# Designing a minibinder against glycine cleavage system H protein

The most distinctive residue at this site is a loop lysine, the one that carries the lipoyl group in H proteins. The target is the glycine cleavage system H protein of *Acaryochloris marina*, and its partner is a helical minibinder of 79 residues. All structures and outcomes here are computed predictions, not laboratory measurements.

Target sequence: MSFEYPDNLKYMDSHEYVRLEGDVATVGITAFAIDQLGDIVFIELPEVGDELSQGETMGNIESVKAVEDIYAPINGTVLECNTAIADAPEQLAEDPYNNGWLLKIKVSGPAALDKAMSASDYQAKVEG

Starting binder: SLAYKDMNPDQRKVHAILQFRDLMRRRRKQAFEKYQRTGDEEAFKREMRRLGTKYNAERRRAHREVGPDFQKYKALIEQ

The site includes the hydrophobic target residues V41, F42 and V64, the last adjoining that lysine, K65, and acidic ones such as D39, E44, E47 and E62. Each candidate makes one change to the parent, the best binder so far, and is compared with it.

## The V64 loop and D39

F32V, in helix 1, scores far below the parent. The phenylalanine rests against target K65, whereas valine only grazes target V64. The binder shifts, losing the salt bridge from its R28 to target E44 while its Y55 gains contact there. Valine may be too short to hold this end in place.

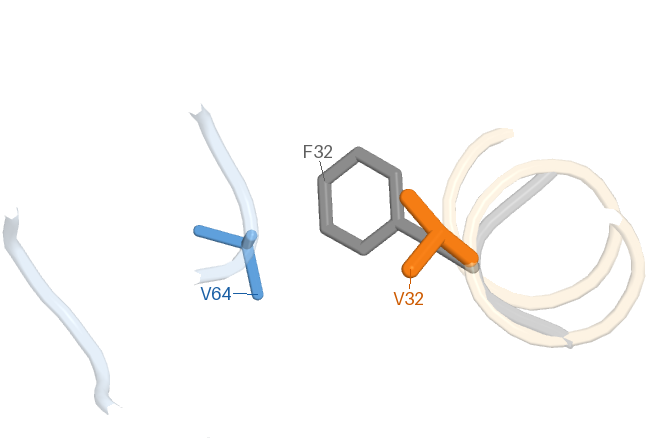
F32V near target V64, binders superimposed, with the old side chain gray, the new one orange and the target blue. In every panel, a dashed line is a polar contact in that particular model; the discussion ignores those that don't recur across predictions.

K45R, in helix 2, also comes out far behind. The lysine lies against target D39 and V64 and forms a salt bridge with D39. Arginine keeps the charge but finds no lasting contact, and the shifted binder loses the salt bridges from its R25 and R28 to target E44. Positive charge alone seems insufficient.

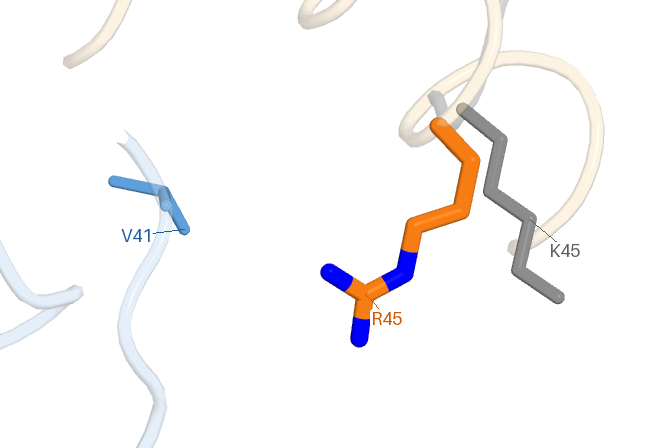
K45R near target V41, with the binders superimposed.

With E41K, a turn earlier in helix 2, the candidate is about level with the parent. Lysine removes a negative charge near target D39 and still touches target V64. That repulsion apparently costs little, and the binder keeps E41.

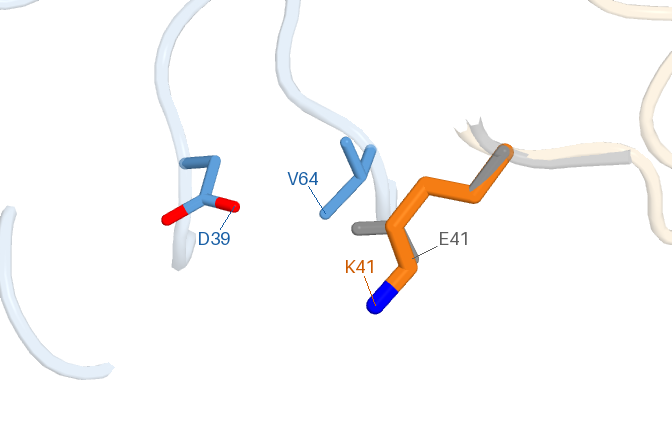
E41K beside target D39 and V64.

K45E scores far below the parent. Glutamate gives up the lysine's contacts with target D39 and V64, and the binder slips much as it does with arginine. Repulsion from D39 may contribute, but the lost lysine contacts would explain both results.

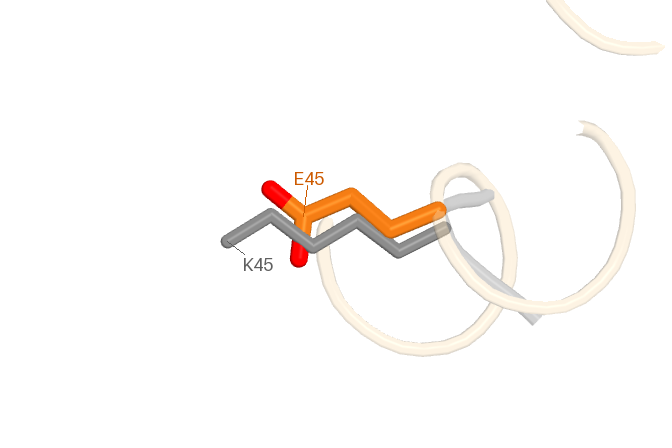
K45E, with the binders superimposed and no target residue near enough to draw.

## The F42 strand and E47

R28Y, in helix 1, falls far behind in the prediction. Arginine suits this spot in two ways: it lies against target F42 and E62, and its charged tip pairs with E44 and E62. Tyrosine lacks that charge, and the candidate cannot be placed reliably, so its contacts are unknown.

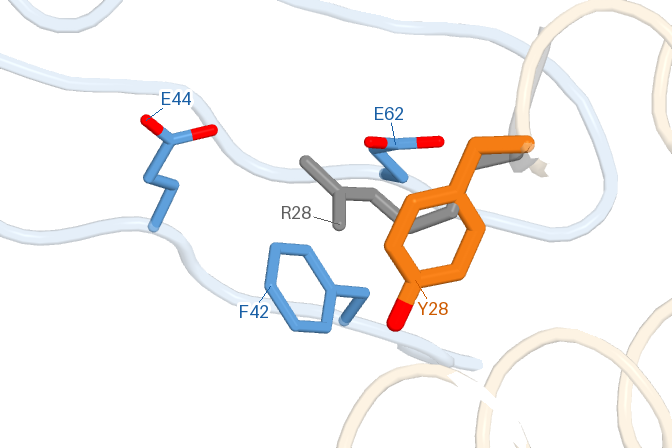
R28Y overlaid on the parent's pose, with target F42, E44 and E62.

R28V likewise scores far below the parent. Valine touches target V41 and F42, but the salt bridges are gone and the binder sits differently. Hydrophobic contact alone appears unable to preserve the original arrangement.

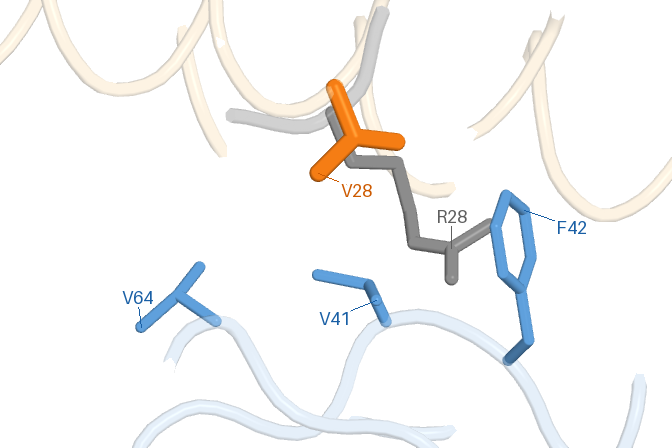
R28V with target V41, F42 and V64, binders superimposed.

I17F, earlier in helix 1, comes out ahead and is carried forward. Isoleucine has no persistent target contact, while phenylalanine just brushes target E47. Binder R59 also gains a hydrogen bond to the backbone of target P46. The larger ring may help by settling its neighbors, since its own contact explains little.

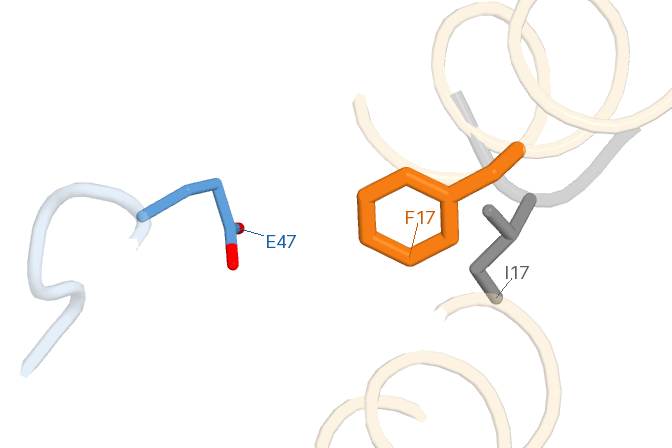
I17F beside target E47.

On this new parent, R28I comes out far behind. The arginine it replaces lies on target F42 and pairs with E44, and with isoleucine the binder has no dependable placement. Again, the likely cost is losing a long, positive side chain.

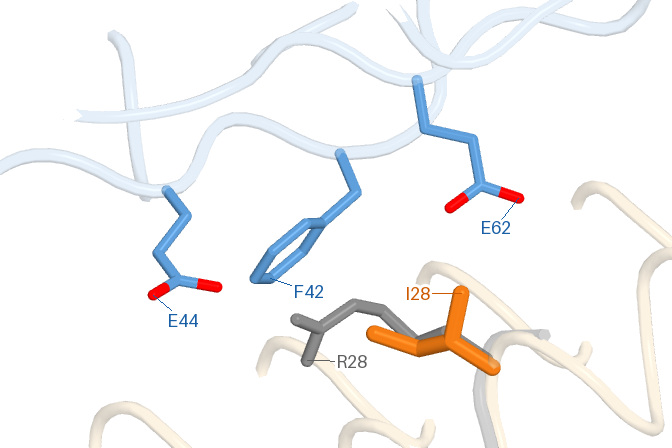
R28I overlaid on the parent's pose, with target F42, E44 and E62.

## The start of helix 2

K45Y scores far below the parent. Tyrosine leans on target V41 in place of the lysine's contacts with D39 and V64. Arginine, glutamate and tyrosine all lose the D39 salt bridge, which suggests that this position needs both the charge and the shape of lysine.

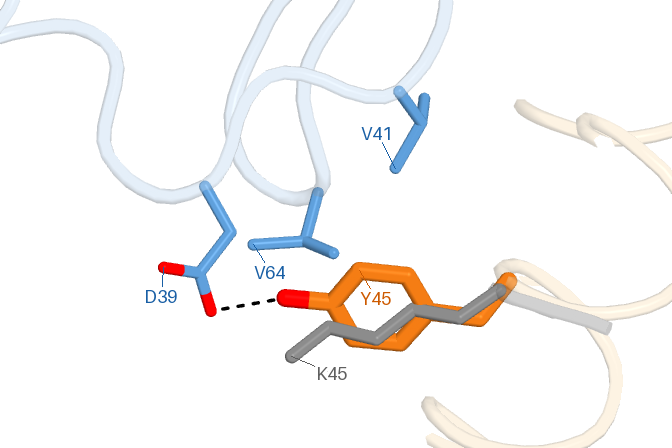
K45Y among target D39, V41 and V64.

A43E leaves the prediction essentially unchanged and is not kept. Neither alanine nor glutamate holds a contact with the target, which probably explains why the added charge is tolerated.

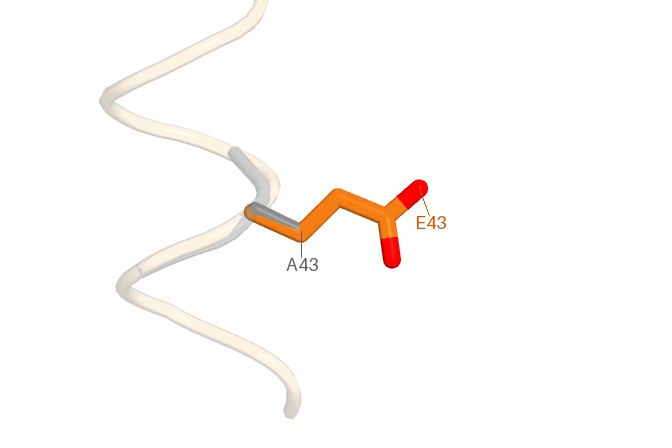
A43E, with no target residue close enough to draw.

## Around E62

F32R scores above the parent and replaces it. Phenylalanine here rests on target K65 and A66. Arginine instead lies along target E62 and V67, forms a salt bridge with E62, and hydrogen-bonds to the backbone of S63 and V64. Its tip is rich in hydrogen-bond donors, a plausible match for a carboxylate beside exposed loop backbone.

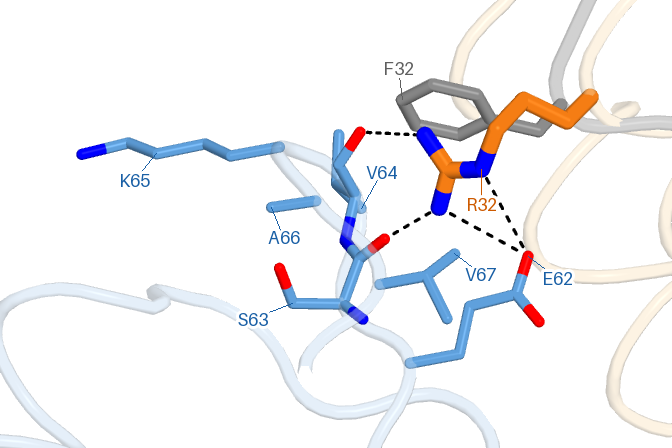
F32R beside the target segment from E62 to V67.

R32H comes out roughly even, so arginine stays. Histidine loses the salt bridge and backbone bonds, yet hydrogen-bonds to target E62 and still touches V67. Polar contact with E62 plus packing against V67, which neither phenylalanine nor valine supplies, may be what counts.

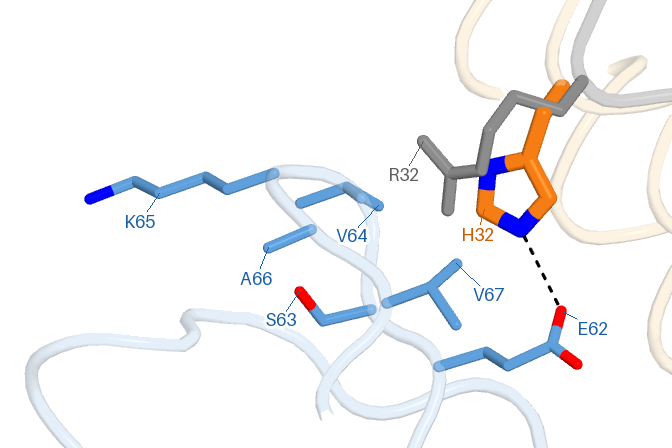
R32H beside the target segment from E62 to V67.

## The acidic surface at E47, E44 and D87

R59K, in helix 2, scores about the same as the parent and is not adopted. Both side chains lie against target E47, form a salt bridge with it and hydrogen-bond to the P46 backbone. Lysine also reaches the backbone of target L45, without evident benefit. Unlike binder position 45, this one accepts either positive residue.

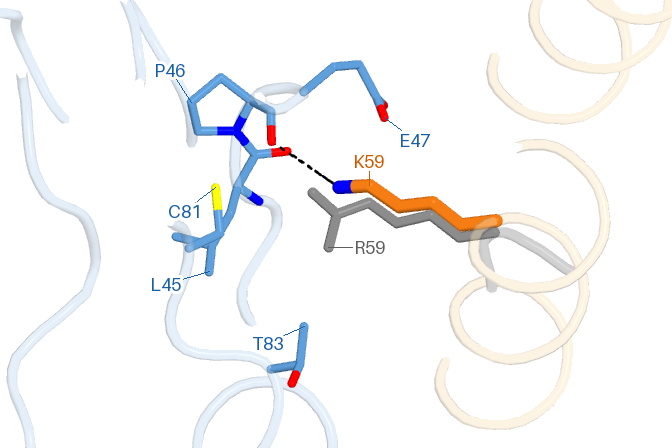
R59K with target L45, P46, E47, C81 and T83.

R28V, now on a parent carrying F17 and R32, comes out behind. Valine touches target F42 and E62 but cannot form the arginine's salt bridges to E44 and E62. Other contacts rearrange: binder F44 leaves target V64, and binder R32 gains a hydrogen bond to the backbone of target A66. The penalty is smaller than on the starting binder, perhaps because the retained changes help hold the pose.

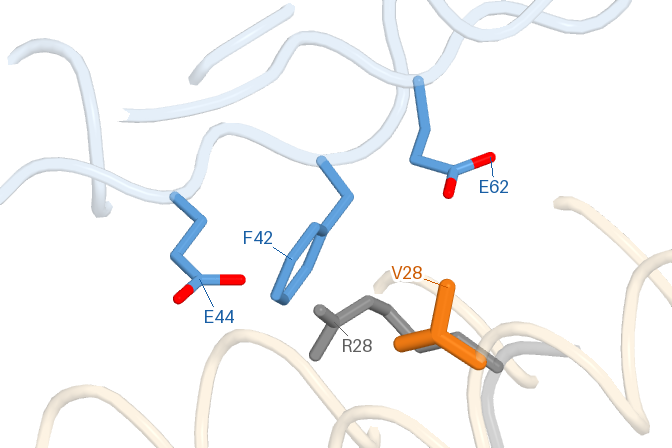
R28V with target F42, E44 and E62.

The R60K candidate is about level with the parent, which stays. Either residue at this helix 2 position forms a salt bridge with target D87, so the charge seems to matter more than the group carrying it.

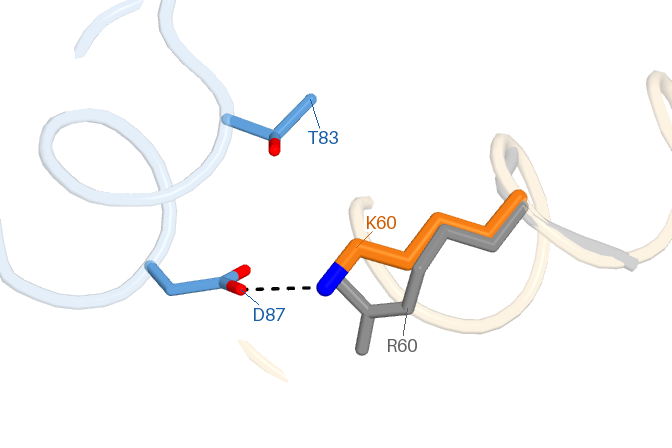
R60K near target T83 and D87.

## The G49 edge and E44

Q71A, in helix 3, comes out ahead in the prediction and is kept. Glutamine and alanine both sit against target G49, so the contacts do not explain the gain. Alanine favors helices and has no flexible side chain to immobilize, and either property could help.

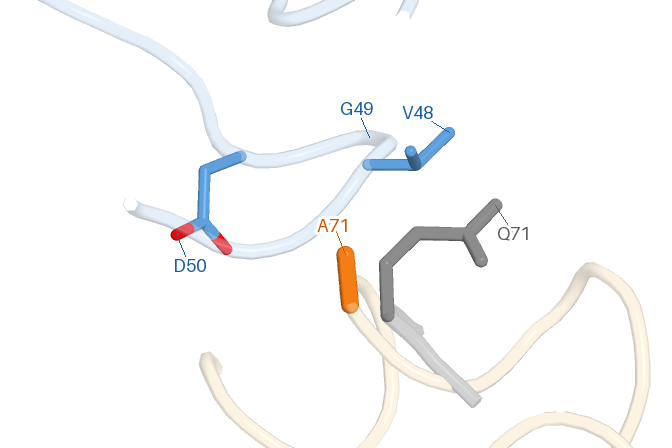
Q71A beside target V48, G49 and D50.

R25Y, in helix 1, scores on a par with the parent and is not retained. The salt bridge to target E44 disappears, tyrosine finds no stable partner, and binder R32 loses touch with target V67. This bridge looks dispensable, possibly because binder R28 also pairs with E44.

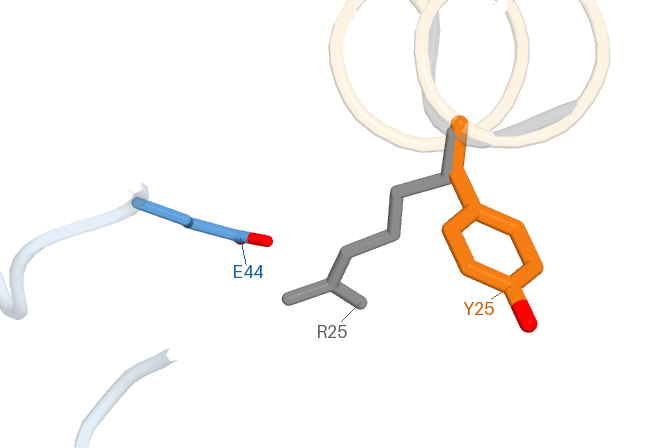
R25Y near target E44.

## The whole interface

The best design carries I17F, F32R and Q71A. It scores far above the starting binder, and its interface is predicted with confidence.

Final binder: SLAYKDMNPDQRKVHAFLQFRDLMRRRRKQAREKYQRTGDEEAFKREMRRLGTKYNAERRRAHREVGPDFAKYKALIEQ

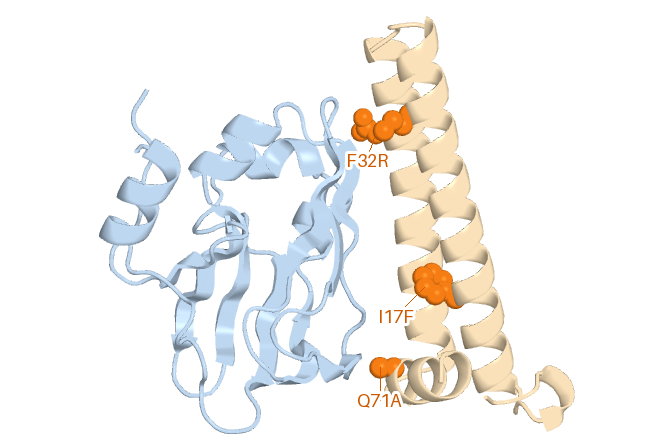
The final complex, with the target pale blue, the binder pale orange and the side chains changed by I17F, F32R and Q71A as orange spheres.

The predictions favor a binder that covers the target's hydrophobic residues and meets the nearby acids with well-placed positive charges. The most demanding binder positions tested are 28, which wants arginine across target F42, E44 and E62, and 45, which wants lysine at target D39. Position 32 does best with arginine or histidine reaching target E62 and V67. Phenylalanine is preferred to isoleucine at 17, and alanine to glutamine at 71.

Binder positions 59 and 60 take either arginine or lysine, while 25, 41 and 43 tolerate the changes tried. Binder Y35, F44, M48 and Y55 cover target V41, F42 and V64 in the model, though no candidate tests them. The predictions argue against valine at 32, aromatic or branched hydrophobic residues at 28, and replacing the lysine at 45, even with arginine.